# Fitting a minibinder to a PadR-type protein

The target is a protein from the Terrabacteria group that contains the N-terminal domain of PadR transcription regulators; the sequence here may cover only one domain. The site spans helices, strands and loops, and mixes charged, aromatic and small residues.

Target sequence: MARTMSEPTYFILAALLDGPSHGYGVIKLAEQESGGRVRLAVGTLYGALDRLAGAGLVELDREETVQGRPRRYYRITPAGREAVTAEAERMRQAARAVTRRISPRTAQA

Starting minibinder, 88 residues: SKEEELDAILKRIDALIAYALKNGFISKKQYDEIVQSMAGPPNPVDVAARLIVILQKIMRANPGSSKFAEEVEKLARDFEEFRKKYGV

The predicted pose of the binder on its target:
Amino acid sequence: MARTMSEPTYFILAALLDGPSHGYGVIKLAEQESGGRVRLAVGTLYGALDRLAGAGLVELDREETVQGRPRRYYRITPAGREAVTAEAERMRQAARAVTRRISPRTAQA
Amino acid sequence: SKEEELDAILKRIDALIAYALKNGFISKKQYDEIVQSMAGPPNPVDVAARLIVILQKIMRANPGSSKFAEEVEKLARDFEEFRKKYGV
């Protein structure tokens, strides 16, 4: 697995941290949480979910019928949670290198 | 690999849907309905198949765009070859 996680992968995994979600929910949360930077197209999302499932980072949680339509929910695995948590820590450390220097009086890095 | 080829197909699908939206072949509302309709498919091969059917419907509704039609038909052929190659 690459040492640096792509931004879309990061926000897909982050969207699943509070529990299982369907693909549309992941798209909406990723856009919201990234401040609009991650705008997942439907094909890209499902390709990414397939790759993440193959890597053991996500898995199918359940299938159900919602308003007469089939819906798949995906969940983050323990390995996926570990991966996204490690990436979040990496980014926190990188951010400290900058914020510590540009706001010295009030910075709490 | 099967995953790499499917990813390429899905990216081409995304590009064509984006083109259709940009050129007014579908509205923002219709785009949102397409995204919602894919929330339940059981696997990404089925997602690709359904989206290609939708693209073909958009193509037939907009016959004046020959380049769009050519790309949709080429994609459909490439997807059928993908399905034959991997038995899906």

Every structure and binding outcome described here comes from computational prediction, and none is measured. Each step makes replacements in the working design, the best binder so far, and is compared with it.

## Step 1. Q36D

What does Q36D, in binder helix 2, do?

Result: It is predicted to be neutral. The starting design has no reliable placement on the target, whereas this variant is modelled with a salt bridge from D36 to target R71. That charge pair brings no clear advantage, so Q36 stays.

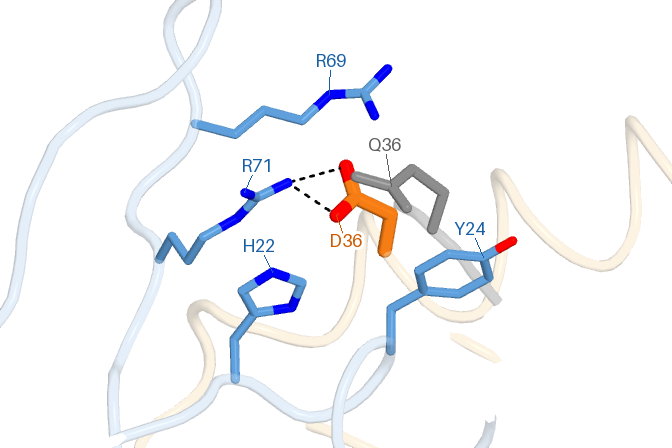
Q36D near target H22, Y24, R69 and R71, with the old side chain gray, the new one orange and target residues blue. Throughout, dashed lines are the polar contacts of just the one model drawn; the text counts only contacts that most of the models share.

## Step 2. D14W

How does D14W, in helix 1, fare?

Result: The variant underperforms in silico and is dropped. A small acid becomes a bulky aromatic, but neither version docks convincingly, so contacts cannot explain the loss.

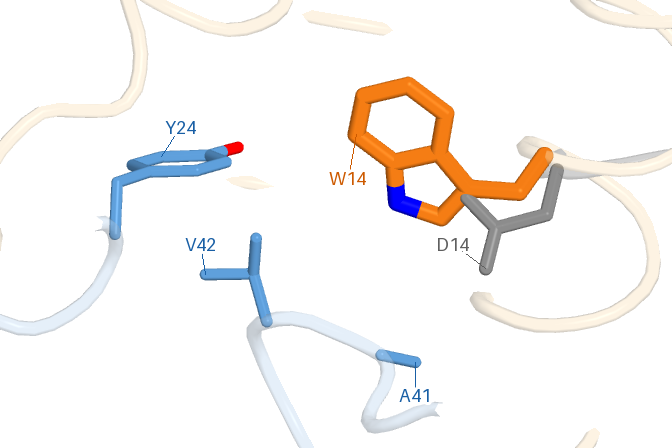
D14W with target Y24, A41 and V42, the old binder overlaid on the new pose.

## Step 3. D14V+G40E

What follows from D14V+G40E, in helix 1 and the loop after helix 2?

Result: Computed binding goes down, and the pair is set aside. Valine removes a carboxylate and glutamate restricts a flexible backbone. Either could matter, but the binder's placement remains uncertain.

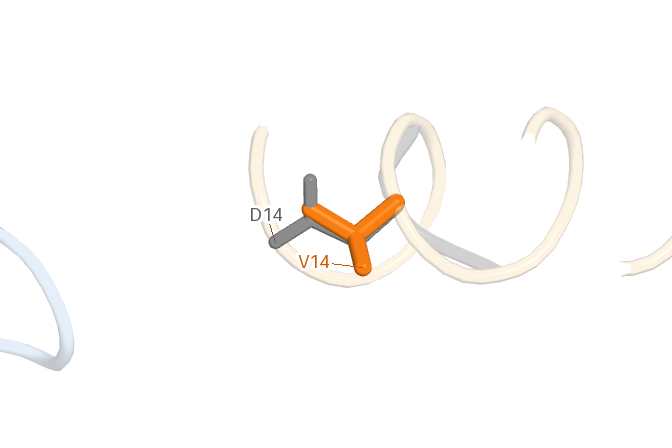
D14V, with the old binder overlaid on the new pose and no target residue near enough to draw.

## Step 4. D7K+V35E

Does D7K+V35E, reversing a charge in helix 1 and adding one in helix 2, help or hurt?

Result: The pair is predicted to be deleterious and is not kept. With no dependable model of the complex, the loss cannot be traced to either replacement.

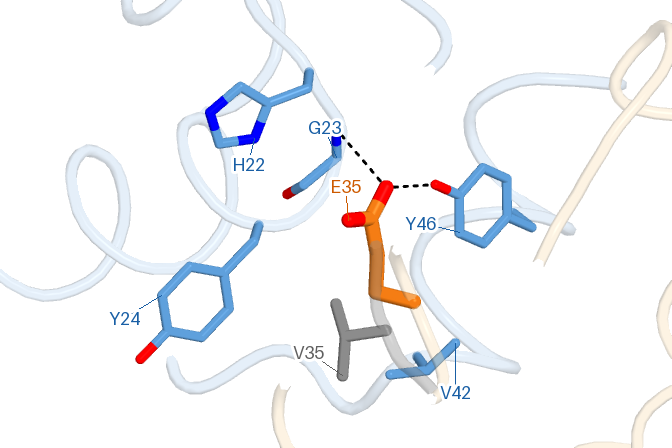
V35E with target H22, G23, Y24, V42 and Y46, the old binder superimposed on the new pose.

## Step 5. L10F+L51K

What happens with L10F+L51K, in helices 1 and 3?

Result: It is predicted to weaken binding, so both leucines stay. Added bulk or charge might disturb packing between the binder's helices, though there is no settled pose to support an explanation.

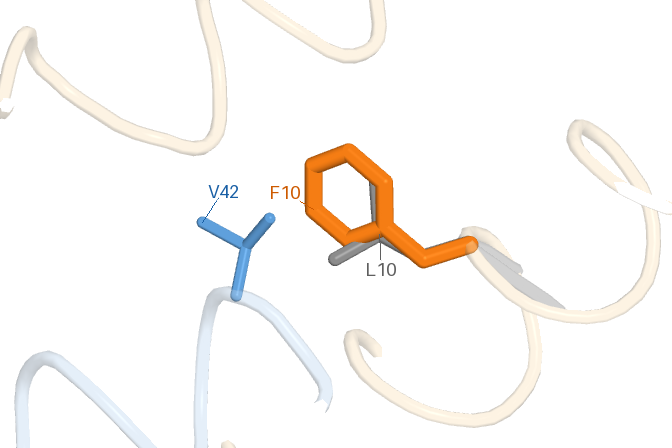
L10F beside target V42, the old binder superimposed on the new pose.

## Step 6. L10K

And L10K, on its own?

Result: This variant underperforms the working design in silico and is discarded. A hydrophobic side chain in helix 1 becomes charged, but again no trustworthy contacts show why that matters.

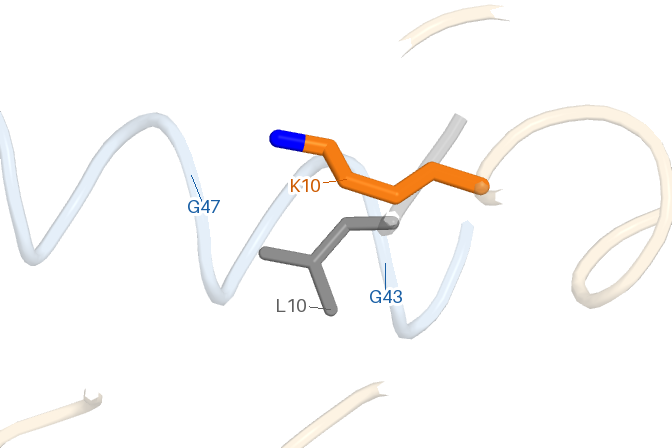
L10K with target G43 and G47.

## Step 7. P41Y+P44G

What comes of P41Y+P44G, exchanging prolines in helix 3 and the loop before it?

Result: Computed binding goes up sharply, and this becomes the working design. The binder now has a defined placement, with the G44 backbone hydrogen-bonding to target D50. Binder Y41 only grazes target R72 and Y74.

Glycine has the backbone NH that proline lacks, which plausibly permits the bond to aspartate. Removing the prolines may also let the loop adjust. Since the replacements arrive together, neither can take sole credit.

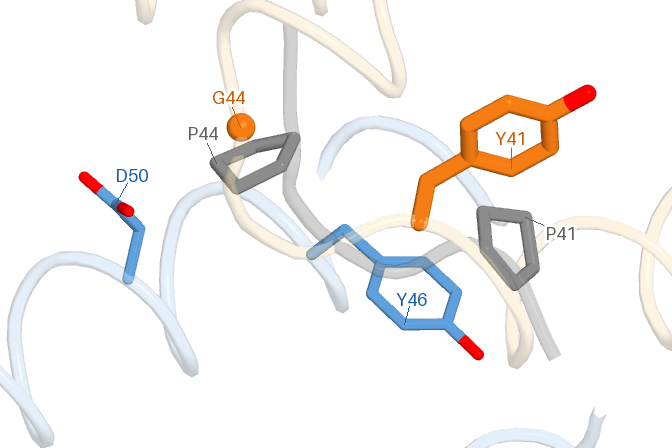
P41Y+P44G with target Y46 and D50.

## Step 8. V47T

How does helix 3 respond to V47T?

Result: The replacement is predicted to be damaging, and V47 stays. Valine rests against target Y46, while the similarly shaped but polar threonine hardly reaches it. Binder V35 gains packing on target I27 and a backbone hydrogen bond to Y46, while binder A39 loses its backbone bond to that tyrosine. Reduced nonpolar contact with the ring is a likely cost.

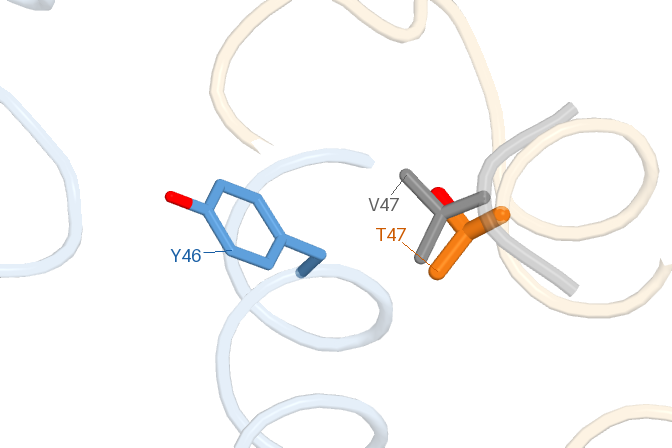
V47T beside target Y46.

## Step 9. A39D

What is the effect of A39D, at the end of helix 2?

Result: It is predicted to strengthen binding greatly and is carried forward. Alanine already packs against target R71 and shares a backbone-to-backbone hydrogen bond with target R72. Aspartate keeps both and adds a salt bridge to R71, packing and a hydrogen bond with target H22, and hydrogen bonds to the backbone of target G23 and Y24.

The backbone bond to target Y46 passes from binder residue 39 to M38, and binder L51 now meets target V42. The carboxylate probably suits this spot because the start of a helix offers free NH groups, here with an arginine nearby.

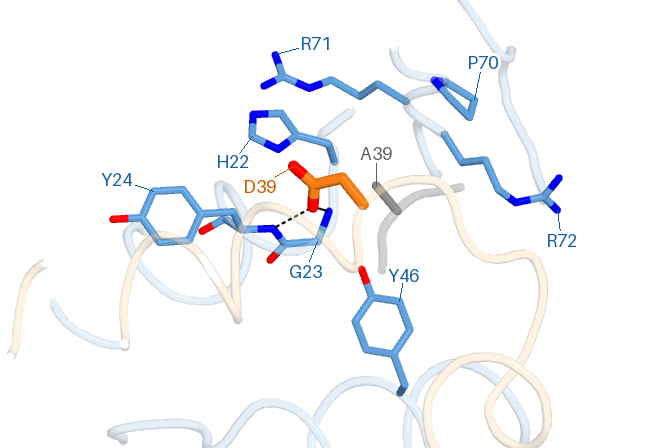
A39D among target H22, G23, Y24, Y46, P70, R71 and R72.

## Step 10. M38Q

What does M38Q do next door?

Result: Computed binding falls steeply, so M38 is retained. Both residues pack against target V42 and Y46 and make a backbone hydrogen bond to Y46, and binder D39 gains a bond to that tyrosine. The contacts alone do not explain the fall; a polar amide may be costly to bury where methionine sits.

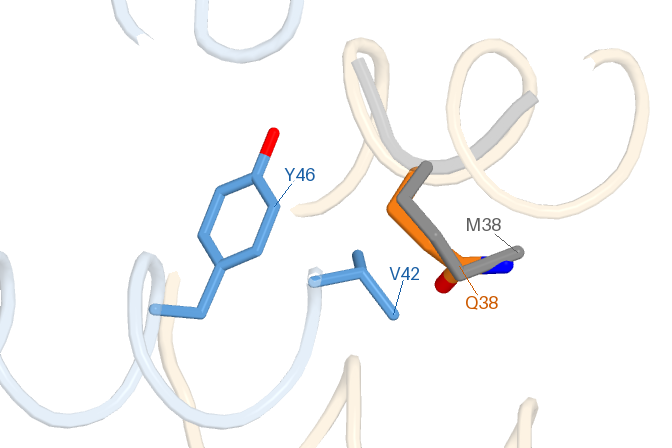
M38Q with target V42 and Y46.

## Step 11. V47M

How does a longer side chain, V47M, fare in helix 3?

Result: It underperforms by a wide margin in silico and is dropped. Methionine still lies against target Y46, and binder D32 gains contact with target Y24. However, binder D7 loses its salt bridge to target R51, and binder M38 and G44 lose their backbone bonds to target Y46 and D50, respectively. The extra length may push the binder out of position.

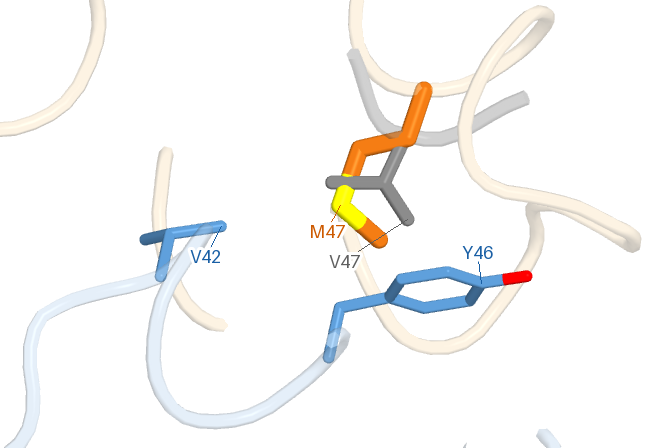
V47M with target V42 and Y46.

## Step 12. D7E+V35F

What if D7E+V35F enlarges side chains in helices 1 and 2?

Result: The pair is predicted to be strongly deleterious and is not adopted. Either acid at position 7 pairs with target R51. Binder V35 contacts target Y24 and V42, and phenylalanine extends this to I27, A41 and L45, while binder D39 gains a hydrogen bond to target Y46. More contact need not mean a better fit: crowding by the ring or the longer acid's flexibility could be responsible.

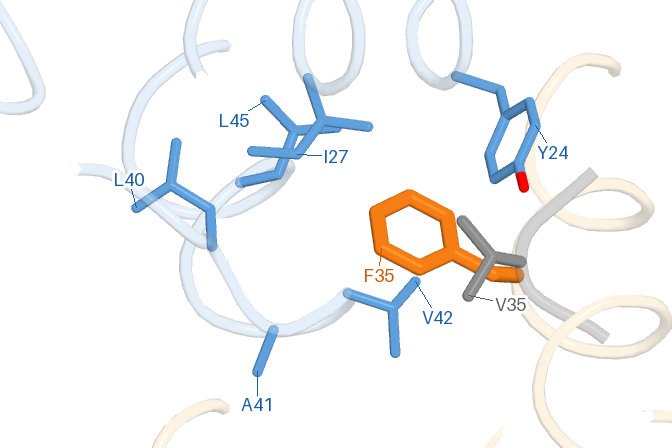
V35F among target Y24, I27, L40, A41, V42 and L45.

## Step 13. Q36D

What does Q36D do in the present working design?

Result: This time it is predicted to weaken binding greatly, and Q36 stays. Aspartate preserves the packing on target Y24 and adds a salt bridge to target R71, while binder D39 gains a hydrogen bond to target Y46.

The same replacement is predicted to be neutral in step 1, where position 39 is alanine. Now D39 already engages R71, so the neighbouring acids may repel each other or compete for it.

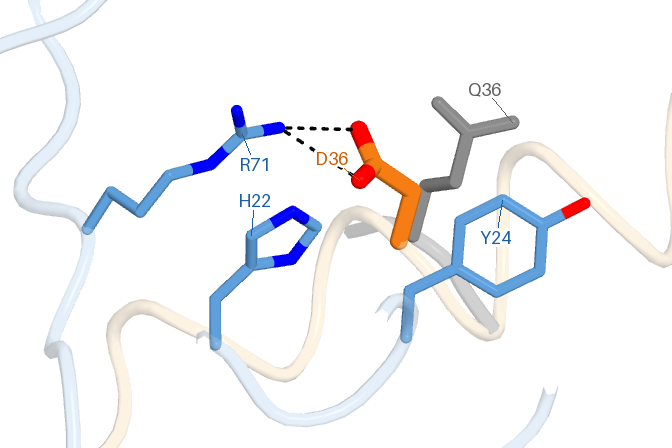
Q36D with target H22, Y24 and R71.

## Step 14. Y41R+P42Y

How does the binder's loop take Y41R+P42Y?

Result: Computed binding goes down, and the loop is left as it is. The old residues only brush the target strand around R72. In the variant, binder R41 makes a backbone hydrogen bond to target R72 and Y42 packs against it, so the contacts offer no evident reason for the loss.

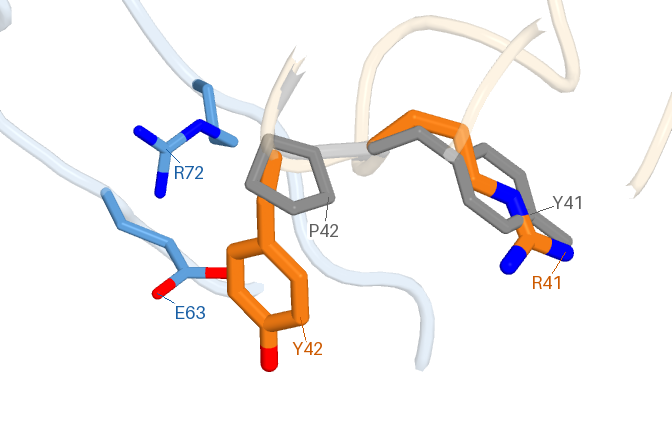
Y41R+P42Y with target E63 and R72.

## Step 15. L10E+Q36R

What happens when L10E+Q36R puts charges in helices 1 and 2?

Result: The combination is predicted to be highly damaging and is discarded. Binder L10 sits against target G43; glutamate keeps that contact, reaches target T44 and forms a salt bridge with target R51. Binder R36, like glutamine, lies against target Y24. Target Y46 loses its bond to the binder's M38 backbone and bonds instead to the backbone and side chain of D39.

Partly burying glutamate may cost more than its salt bridge returns, or arginine may be repelled by target R71. The step cannot separate these effects.

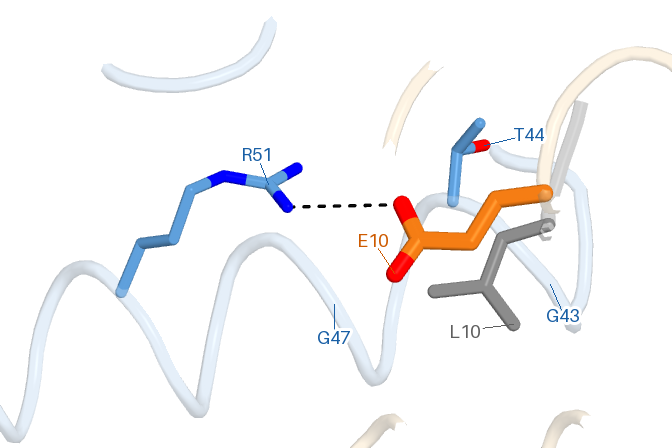
L10E with target G43, T44, G47 and R51.

## Step 16. E3Q+E4D

What does E3Q+E4D do at the start of helix 1?

Result: The variant outperforms the working design in silico and takes its place. Neither glutamate holds a lasting target contact, whereas Q3 packs against target R51 and D4 forms a salt bridge with it. Binder L51 loses contact with target V42. Fuller engagement of the arginine may explain the gain, though neither replacement is tested alone.

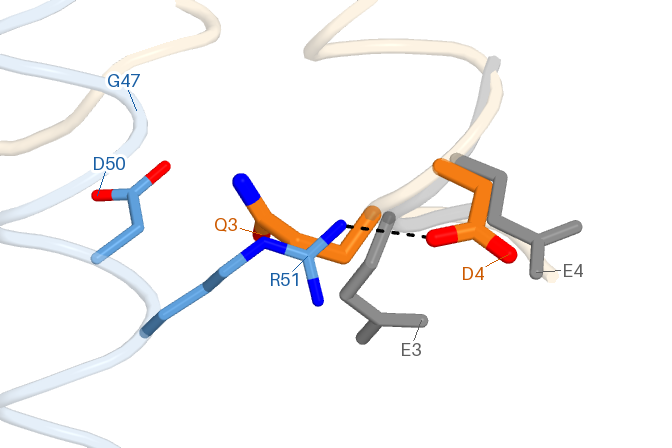
E3Q+E4D with target G47, D50 and R51.

## Step 17. D4A

What changes when D4A trims that aspartate to a methyl group?

Result: It is predicted to be tolerated, with computed binding about the same, and the working design keeps D4. Alanine gives up the salt bridge and scarcely meets target R51. That bridge therefore seems dispensable, perhaps because binder D7 already pairs with the same arginine.

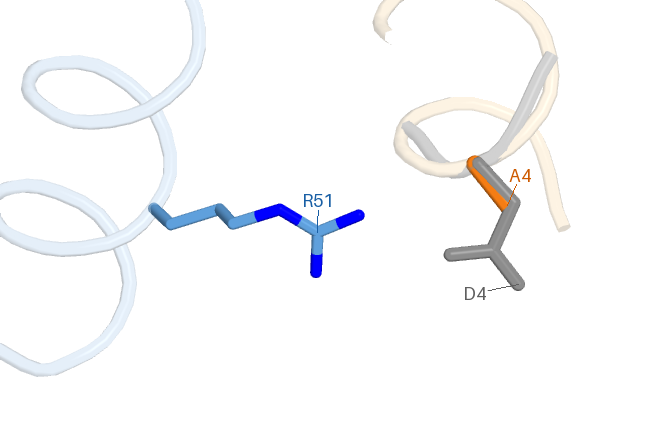
D4A beside target R51.

## The resulting design

The best design is that of step 16. It carries E3Q+E4D+A39D+P41Y+P44G, far outperforms the start in silico and has a confidently predicted interface.

Final sequence: SKQDELDAILKRIDALIAYALKNGFISKKQYDEIVQSMDGYPNGVDVAARLIVILQKIMRANPGSSKFAEEVEKLARDFEEFRKKYGV

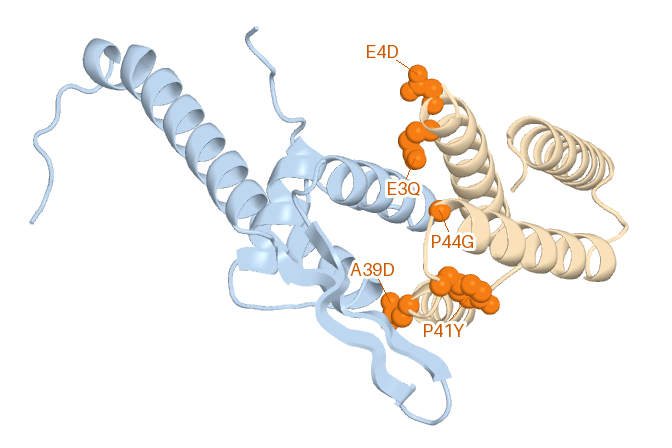
The whole final complex, with the target pale blue, the binder pale orange and side chains that differ from the start as orange spheres.

## What this target wants from a binder

The predictions favor aspartate at binder position 39, where it joins target H22, R71 and the backbone of G23 and Y24. They also favor Y41 and G44, tested together, over prolines, with the G44 backbone bonding to target D50.

Around target Y24, V42 and Y46, the models prefer closely fitted nonpolar side chains at binder V35, M38 and V47, alongside uncharged Q36. Position 47 appears sensitive to both size and polarity.

In helix 1, the favored design has L10 against target G43 and D14 hydrogen-bonding to target G43 and T44. Binder Q3, D4 and D7 gather around target R51, although the charge at position 4 appears optional.

The predictions argue against polar replacements at positions 38 and 47, extra length at 47, and an acid at 36 beside D39. Added contacts are no guarantee: several variants gain a salt bridge or hydrogen bond while computed binding falls.